Q: The target is the STAS domain-containing protein from Acidobacteriaceae, and the binder is a nanobody. Every structure and every verdict on binding here comes from computation; none has been measured at the bench. Residues are counted straight along each chain, not by an antibody numbering scheme.
Target sequence: MLRITVDENPETVVIKLEGRVAGPWAVELGRLWEEKAPVVAKKKLAIDLRETTFADAGGMRVLKTIYSQTGAALLTGTPWTEYLAEEVARKNEQQTELEG
Starting nanobody sequence: QVQLVETGGGLVQTGGSLRLSCKASGRTYSIVVMGWFRQAPGKERDFVAKINLLSDTTTYADSVKGRFTISRDNASNMVYLLMNNLKPEDTAVYYCAAGQGLDDDDTSESSFKYWGQGTQVTVSS

This is the structural model for those sequences.
Amino acid sequence: MLRITVDENPETVVIKLEGRVAGPWAVELGRLWEEKAPVVAKKKLAIDLRETTFADAGGMRVLKTIYSQTGAALLTGTPWTEYLAEEVARKNEQQTELEG
Amino acid sequence: QVQLVETGGGLVQTGGSLRLSCKASGRTYSIVVMGWFRQAPGKERDFVAKINLLSDTTTYADSVKGRFTISRDNASNMVYLLMNNLKPEDTAVYYCAAGQGLDDDDTSESSFKYWGQGTQVTVSS
Repeated sequence: MLRITVDENPETVVIKLEGRVAGPWAVELGRLWEEKAPVVAKKKLAIDLRETTFADAGGMRVLKTIYSQTGAALLTGTPWTEYLAEEVARKNEQQTELEG
Repeated sequence: QVQLVETGGGLVQTGGSLRLSCKASGRTYSIVVMGWFRQAPGKERDFVAKINLLSDTTTYADSVKGRFTISRDNASNMVYLLMNNLKPEDTAVYYCAAGQGLDDDDTSESSFKYWGQGTQVTVSS
């Protein structure tokens, strides 16, 4: 289960994620991002990860896409969410190297 | 994870000016607010000013409004506090702080996760 909350202001957007960024909910986040990206591209973005509990490969791909396109701030509150943010900010070539 | 280093403290005469600097380094994608607190001897640490790094909204304590200006350099993760018309009551250790508090009206220390070690400002008569 994932809850996605978008708080839009004239100059900023905050996307809050609560729960598991996985399976069909990761797909839903991706769809939401495709819809919102043109508007958000003109604003500063933060992704609030403090209430996330898990992310699968699809969820990580969506988060990395958002981060690479925007340079969003990544809000964290626990060692797990700090690890998640670090992985989201990691460049793709390092991820490929770890899998080989 | 995030390290904050203050510079620019020192001794200045009443009516003088001083500019403090704070550089954030490390995993700075995790911060959205930076600011300054100060602690005079025997007193609690008090809010001075902060800047929201997403909106550029600034917030000041009433005691410094009109005399102090907070600003930032986007490219270098630097935040500055320009202190004009300094008074002896401004004497304190000034701490840089950074965090994730998105409520611009919340001036409490709980909005800030990372803290510098402080720089002394002394205003002489």
The first candidate changes three binder residues in the starting design: Y to M at position 29 in CDR1, S to Y at position 55 in CDR2, and Q to L at position 100 in CDR3. How does it compare?

A: This candidate is predicted to weaken binding, so the starting design remains the best. There, binder Y29 packs against the target's L74, A85 and A89 and shares a backbone-to-backbone hydrogen bond with L74. S55 only grazes E11 and T12, while Q100 rests on L75 and its side chain hydrogen-bonds to the backbone of T76. The candidate has no pose reliable enough to show new contacts. One likely factor is that leucine, lacking a polar group, cannot replace glutamine's hydrogen bond, though the three changes can't be separated.

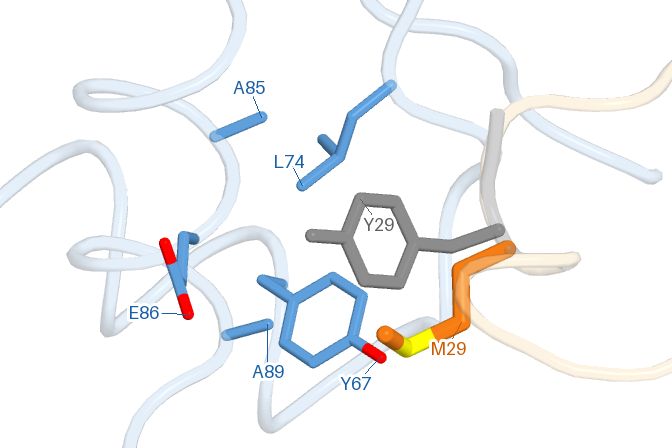
Close-up of Y to M at position 29, old side chain gray and new one orange, with target residues Y67, L74, A85, E86 and A89 in blue. Each close-up shows one of several predicted models, with close polar atoms joined by dashes; the text follows the consensus of the predictions, so the two can differ.

Q: Still on the starting design, the next candidate pairs S to V at position 55 with T to K at position 57, both in CDR2. What happens?

A: Computed binding goes down, and neither replacement is kept. S55 has only a slight contact with the target's E11 and T12, and T57 has no lasting contact at all. The new side chains can't be placed with confidence, so the contacts don't explain this result.

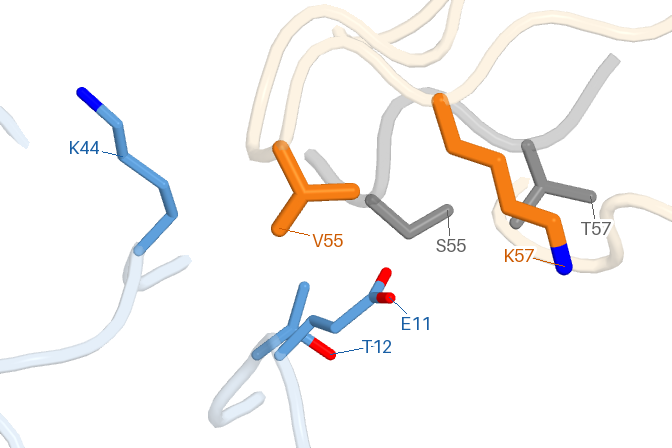
Close-up of S to V at position 55 and T to K at position 57, with target residues E11, T12 and K44.

Q: Now three replacements on the same starting design: Y to T at 29 and S to F at 30 in CDR1, plus K to L at 113 in CDR3. Stronger or weaker?

A: It is expected to be a weaker binder, and the starting design stands. Y29 is the residue lying on L74, A85 and A89 of the target; its neighbor S30 just brushes L74. K113 forms a salt bridge with the target's E82. No dependable pose shows what replaces these contacts. Uncharged leucine cannot form that salt bridge, which probably contributes, but the other two changes may matter as much.

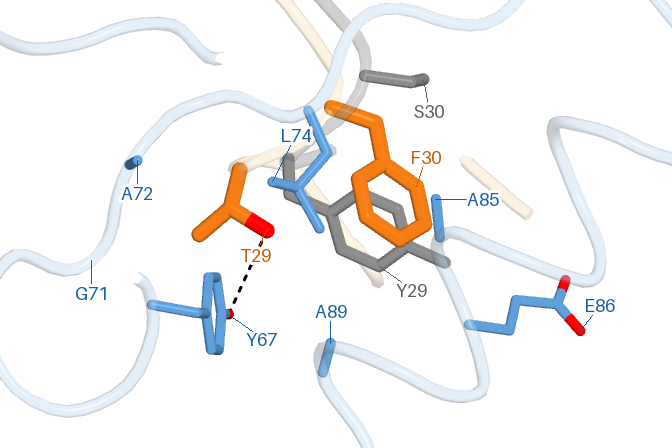
Close-up of Y to T at position 29 and S to F at position 30, with target residues Y67, G71, A72, L74, A85, E86 and A89.

Q: What about three milder-looking replacements on that design: S to T at 30, S to N at 55 and Q to T at 100?

A: This candidate, too, is predicted to weaken binding, and nothing is carried forward. S30 and S55 have only light contacts, with the target's L74 and with E11 and T12 respectively. Q100 does more, packing on L75 and bonding through its side chain to the backbone of T76. Threonine is polar but shorter than glutamine, so it may not reach as well. That remains an inference, since the new arrangement is unresolved.

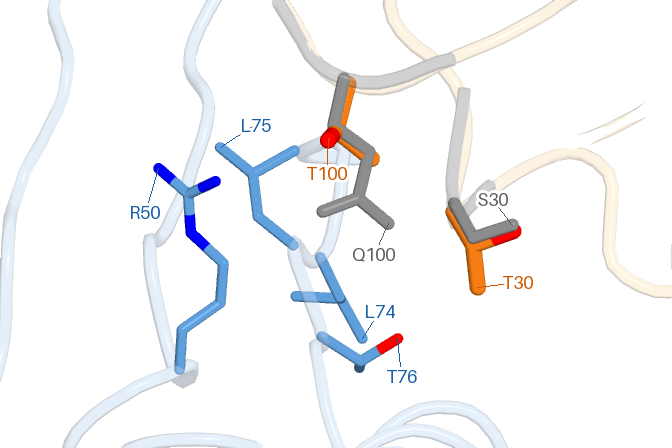
Close-up of Q to T at position 100 and S to T at position 30, with target residues R50, L74, L75 and T76.

Q: The next candidate, again from the starting design, has Y to D at 29, S to R at 30 and L to I at 54. The last is in CDR2. Where does it land?

A: Below the best design so far: computed binding goes down. Y29's ring covers the target's L74, A85 and A89, S30 touches L74 lightly, and L54 packs on T12 and K44. Aspartate is short and charged, a poor stand-in for a broad aromatic ring on that largely nonpolar patch, which may be part of the cause. The prediction offers no firm view of the altered loops, and the three effects stay tangled.

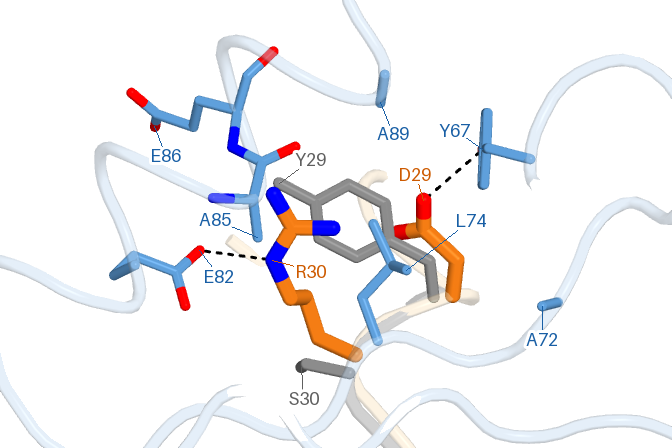
Close-up of Y to D at position 29 and S to R at position 30, with target residues Y67, A72, L74, E82, A85, E86 and A89.

Q: Two replacements this time, V to F at 32 in CDR1 and S to T at 55 in CDR2, still on the starting design. Do they help?

A: No, the pair is expected to be a weaker binder. V32 packs on the target's L75, a strand residue, while S55 has its usual faint contact with E11 and T12. Phenylalanine is much larger than valine and may be hard to accommodate beside L75. The candidate's own pose is too uncertain to confirm this, so the starting design is kept.

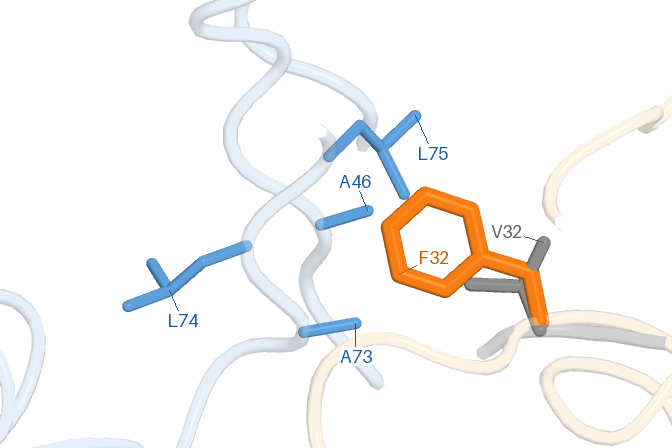
Close-up of V to F at position 32, laid onto the earlier design's pose, with target residues A46, A73, L74 and L75.

Q: Next, R to H at 27 in CDR1 is combined with G to D at 101 in CDR3. How does that compare with the starting design?

A: The candidate is predicted to strengthen binding, and it becomes the best design so far, carrying both H27 and D101. In the starting design, R27 forms a salt bridge with the target's E86. H27 gives up that salt bridge but still packs on E86. Position 101 has no steady target contact before or after. Losing a salt bridge would not normally suggest a gain, so the contacts leave this improvement unexplained, and neither replacement can claim it alone.

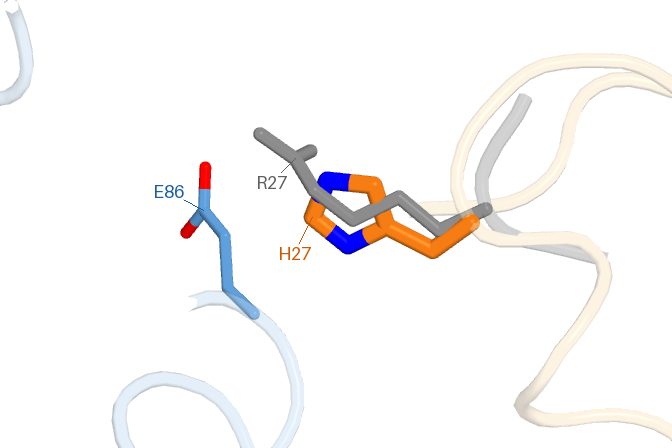
Close-up of R to H at position 27, with target residue E86.

Q: Starting now from the design with H27 and D101, the candidate has H to K at 27, S to Q at 55 and Q to V at 100. What is the verdict?

A: Computed binding goes down, and H27 and D101 stay in place with nothing added. H27 packs on the target's E86, S55 barely reaches T12, and Q100 both rests on L75 and bonds to the backbone of T76. Valine could still offer L75 a greasy surface, but its side chain cannot hydrogen-bond, a plausible part of the loss. No replacement contacts can be read with confidence.

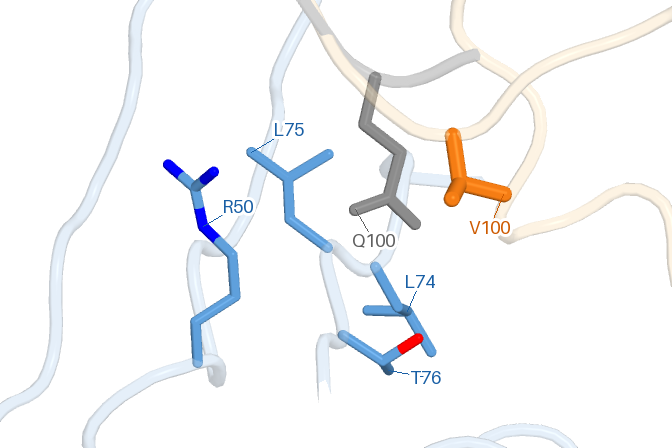
Close-up of Q to V at position 100, with target residues R50, L74, L75 and T76.

Q: Suppose H to K at 27 comes instead with L to E at 54 and Q to N at 100. Does the new company matter?

A: This candidate is predicted to weaken binding by a wide margin. It disturbs H27 on the target's E86, L54 on T12 and K44, and Q100 at L75 and T76 all at once. Glutamate might attract the positive K44, yet it gives up leucine's nonpolar surface, and that may cost more. The pose is unresolved, so the drop can't be divided among the three, and the best design so far is unchanged.

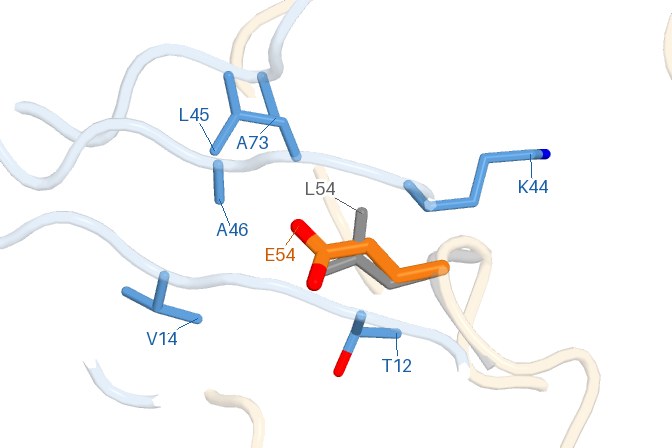
Close-up of L to E at position 54, laid onto the earlier design's pose, with target residues T12, V14, K44, L45, A46 and A73.

Q: Another trio on the same design: H to L at 27 and I to T at 31 in CDR1, with L to E at 102 in CDR3. Better or worse?

A: Much worse: it is expected to be a far weaker binder. H27 is the one with a substantial contact, against the target's E86; I31 touches A73 only lightly, and L102 does the same with V14. A charged glutamate beside nonpolar V14 is an unfavorable match and may contribute. With no trustworthy pose, that is as far as the explanation goes, and all three replacements are dropped.

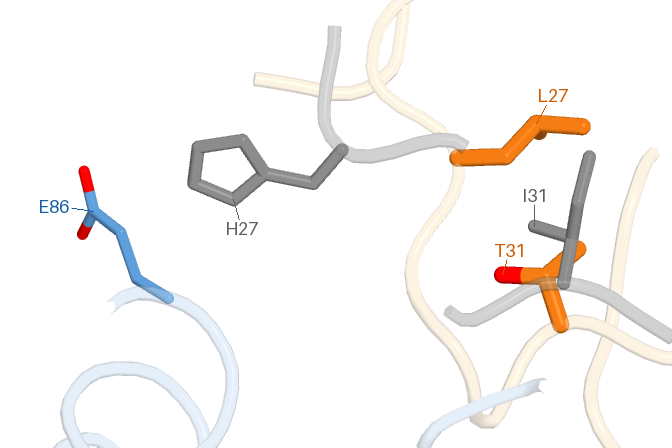
Close-up of H to L at position 27 and I to T at position 31, laid onto the earlier design's pose, with target residue E86.

Q: The next candidate keeps H27 and D101 and adds Y to R at 29, S to V at 55 and T to K at 57. What does the prediction say?

A: It is predicted to strengthen binding by a large margin, and all three replacements join the best design so far. R29 now hydrogen-bonds to the target's Y67 and packs on Y67 and A89, while keeping the backbone-to-backbone bond with L74. V55 packs on E11 and K44, where S55 barely met T12. K57 still has no steady contact.

Other contacts shift as well. The backbone of Q1 and the side chain of H27 each gain a hydrogen bond to E82, and R72 no longer sits near the like-charged K44. In exchange, Q100 loses its packing on L75, and K113 its salt bridge with E82. Arginine's long, polar side chain plausibly suits Y67. Still, V55 and K57 together fell short on the starting design, so their value appears to depend on the surrounding residues.

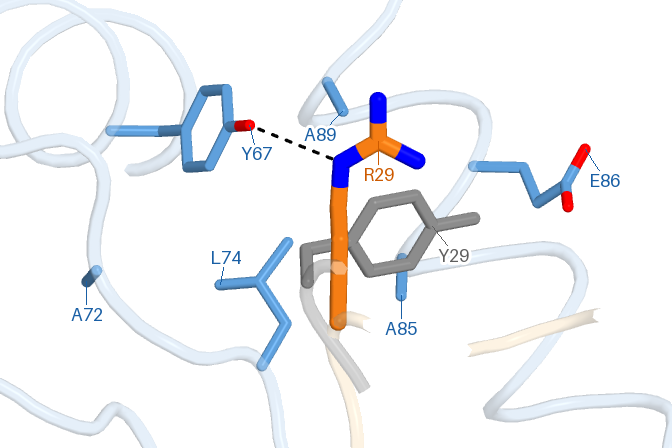
Close-up of Y to R at position 29, with target residues Y67, A72, L74, A85, E86 and A89.

Q: From this new best, the candidate has H to R at 27, V to F at 32 and V to T at 55. How does it fare?

A: Computed binding goes down sharply, so H27, V32 and V55 are retained. H27 now hydrogen-bonds to and packs on both E82 and E86 in the target's helix. V32 has become a marginal contact near A73 and L75, and V55 lies on E11 and K44. Arginine would carry a charge opposite to the two glutamates, but that is evidently not enough here. The new contacts are unclear, and no single change can be blamed.

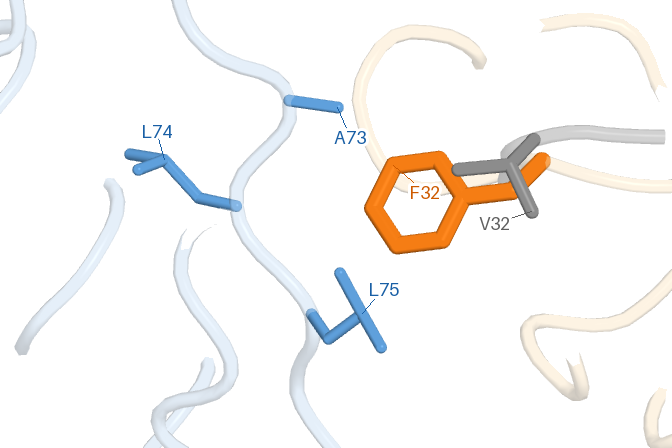
Close-up of V to F at position 32, with target residues A73, L74 and L75.

Q: Two CDR2 replacements follow on the same design, L to D at 54 and V to H at 55. Do they hold up?

A: They do not; the pair is expected to be a much weaker binder. L54 packs on the target's T12 and K44, and V55 beside it on E11 and K44. Both replacements swap a nonpolar side chain for a more polar one, probably at the expense of that packing. The model can't settle the new loop, so this is inference, and L54 and V55 remain.

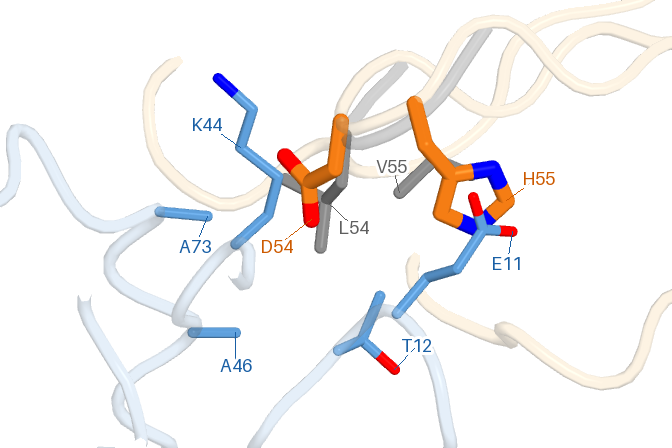
Close-up of L to D at position 54 and V to H at position 55, laid onto the earlier design's pose, with target residues E11, T12, K44, A46 and A73.

Q: And R to P at 29 with S to R at 30 in CDR1, plus L to Q at 54 in CDR2?

A: This candidate is predicted to weaken binding heavily. R29 holds the target's Y67, A89 and L74, and S30 hydrogen-bonds to both the side chain and the backbone of T76. L54 covers T12 and K44. Proline's side chain cannot make arginine's hydrogen bond to Y67, a likely part of the loss. The other two sites change as well, and with no clear pose their shares are unknown. The best design so far is untouched.

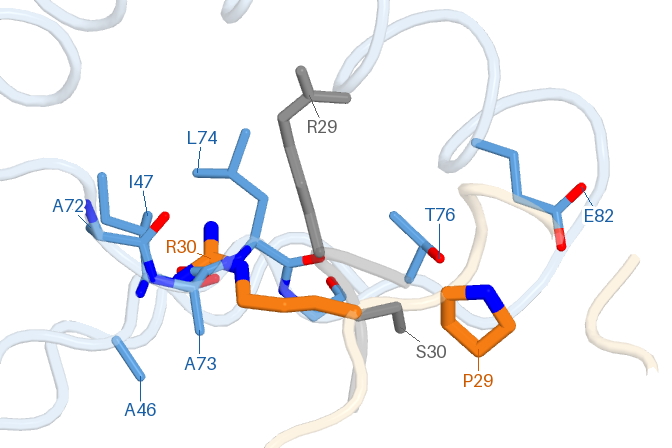
Close-up of R to P at position 29 and S to R at position 30, laid onto the earlier design's pose, with target residues A46, I47, A72, A73, L74, L75, T76 and E82.

Q: What if three neighboring CDR1 positions change together: H to Y at 27, R to T at 29 and S to Y at 30?

A: Binding is again computed to be far weaker. The three original residues span a run of target contacts: H27 with E82 and E86, R29 with Y67, A89 and L74, and S30 with T76. Threonine is much shorter than arginine and probably can't cover the same ground. What the two tyrosines do is left open by the uncertain pose, and none of the trio is adopted.

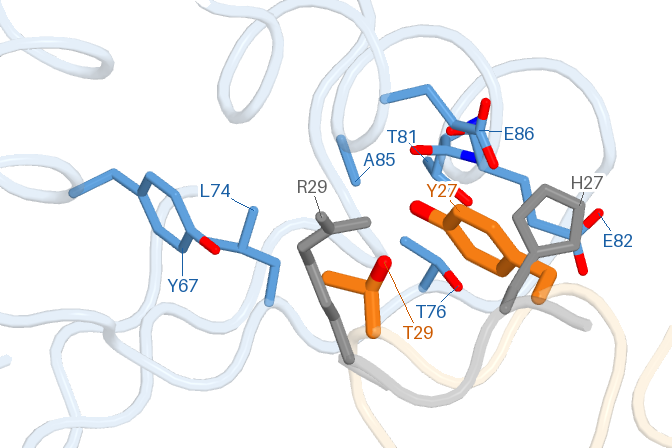
Close-up of R to T at position 29 and H to Y at position 27, laid onto the earlier design's pose, with target residues Y67, L74, T76, T81, E82, A85 and E86.

Q: The next one, on the same design, has R to H at 29, S to Y at 30 and V to L at 55. Which way does it go?

A: Down, and by a lot: it is expected to be a far weaker binder. R29's bond to the target's Y67, S30's bonds to T76 and V55's packing on E11 and K44 are all put at risk. Tyrosine is far bulkier than serine and may crowd the spot near T76. The resulting contacts can't be assigned reliably, so the original three residues are kept.

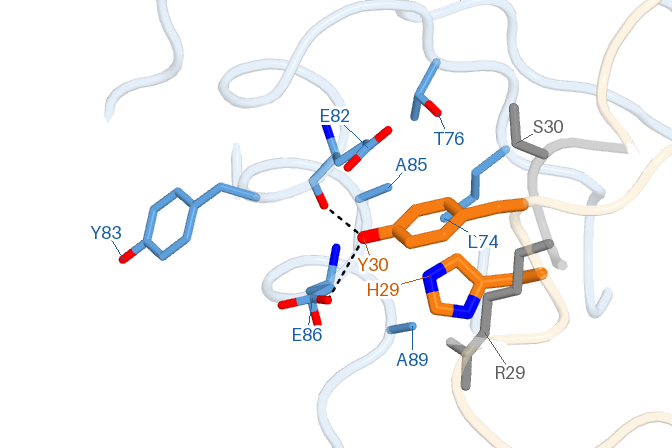
Close-up of R to H at position 29 and S to Y at position 30, with target residues L74, T76, E82, Y83, A85, E86 and A89.

Q: Both CDR2 contact residues could stay nonpolar, with L to W at 54 and V to I at 55. Is that any better?

A: It is not; the candidate is predicted to weaken binding strongly. L54 and V55 share the target's K44, with T12 and E11 on either side. Keeping nonpolar side chains doesn't rescue the pair, so size may matter here too: tryptophan is considerably larger than leucine. The pose is too vague to test that idea, and L54 and V55 remain in the best design so far.

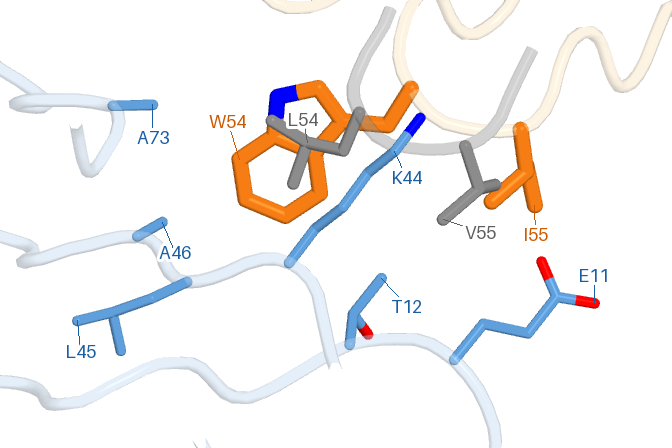
Close-up of L to W at position 54 and V to I at position 55, with target residues E11, T12, K44, L45, A46 and A73.

Q: Turning to CDR3, the candidate has Q to N at 100 and K to H at 113. What is the result?

A: Computed binding falls a long way. In the best design so far, Q100's side chain hydrogen-bonds to the target's R50 and to the backbone of T76, while K113 has only a faint contact with T76 and G77. Asparagine carries the same polar group on a shorter side chain, so it may fall short of one or both partners. The new pose doesn't settle the matter, and Q100 and K113 stay.

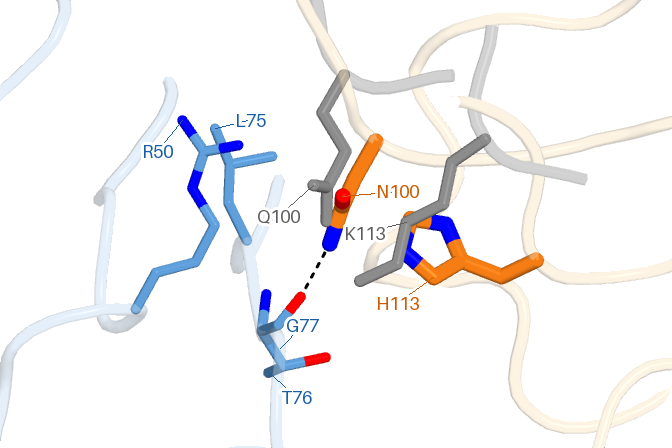
Close-up of Q to N at position 100 and K to H at position 113, with target residues R50, L75, T76 and G77.

Q: One more on this design: H to R at 27 and R to Y at 29, which puts the starting design's residues back at both positions while V55, K57 and D101 stay. Where does it come out?

A: Far below the best design so far, with a large predicted loss of binding. H27 bonds to and packs on the target's E82 and E86; R29 bonds to Y67, packs on Y67 and A89, and shares the backbone bond with L74. Tyrosine is shorter than arginine and uncharged, so it may not serve Y67 as well in this setting. The pair matters together, but the split between its members is unknown, as is the new pose.

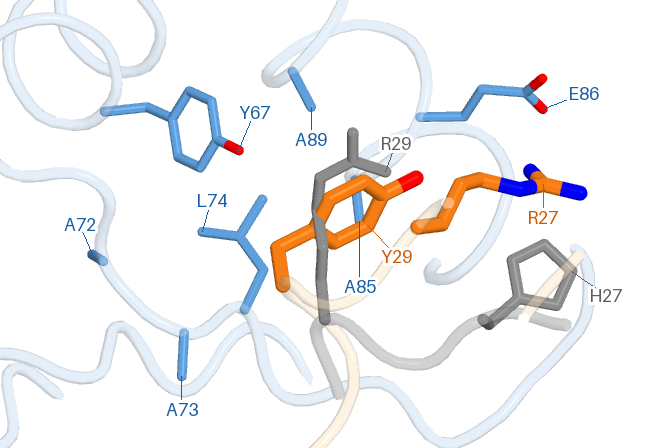
Close-up of R to Y at position 29 and H to R at position 27, with target residues Y67, A72, A73, L74, A85, E86 and A89.

Q: Which design finishes on top, and what does this target want from a binder?

A: The best overall carries H27, R29, V55, K57 and D101, and its computed binding is far stronger than the starting design's.
Best design sequence: QVQLVETGGGLVQTGGSLRLSCKASGHTRSIVVMGWFRQAPGKERDFVAKINLLVDKTTYADSVKGRFTISRDNASNMVYLLMNNLKPEDTAVYYCAAGQDLDDDDTSESSFKYWGQGTQVTVSS

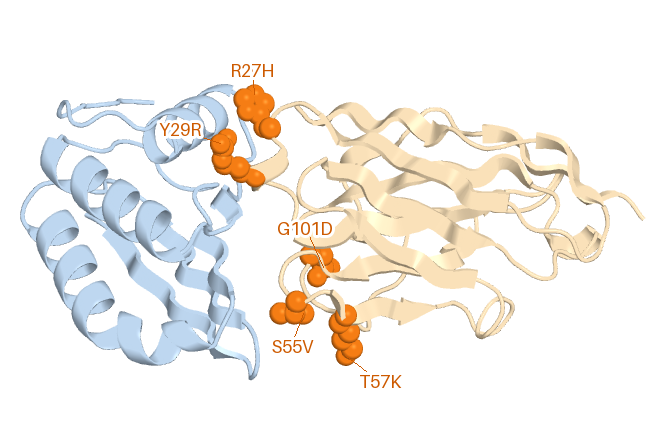
The whole complex, target in pale blue and binder in pale orange, with side chains that differ from the start as orange spheres.

A: The predictions favor a CDR1 that reaches across the target's helix and the strand and loop beside it. At 27, histidine suits E82 and E86; K, R, L and Y all came out weaker in its place, always alongside other changes. At 29, the favored side chain is long and polar, able to bond to Y67 and lie over A89. At 30, small, polar serine serves T76, and every candidate with T, F, R or Y there did worse.

In CDR2, the predictions favor leucine at 54 over T12 and K44, and valine at 55 over E11 and K44. Valine's benefit depends on context, since with K57 it did not help the starting design. In CDR3, glutamine at 100 combines polarity and reach for R50 and T76; L, V, T and N all appeared in weaker candidates. The backbone of Q1 adds a bond to E82.

The things to avoid are acidic or otherwise polar replacements at 54, large side chains at 30, and shortened or nonpolar ones at 100. An opposite charge is no guarantee: lysine or arginine at 27 faces two glutamates and still does worse than histidine. K57 and D101 touch nothing steadily, so their roles are open. No replacement was tried alone, so each of these lessons is a predicted preference, not an isolated effect.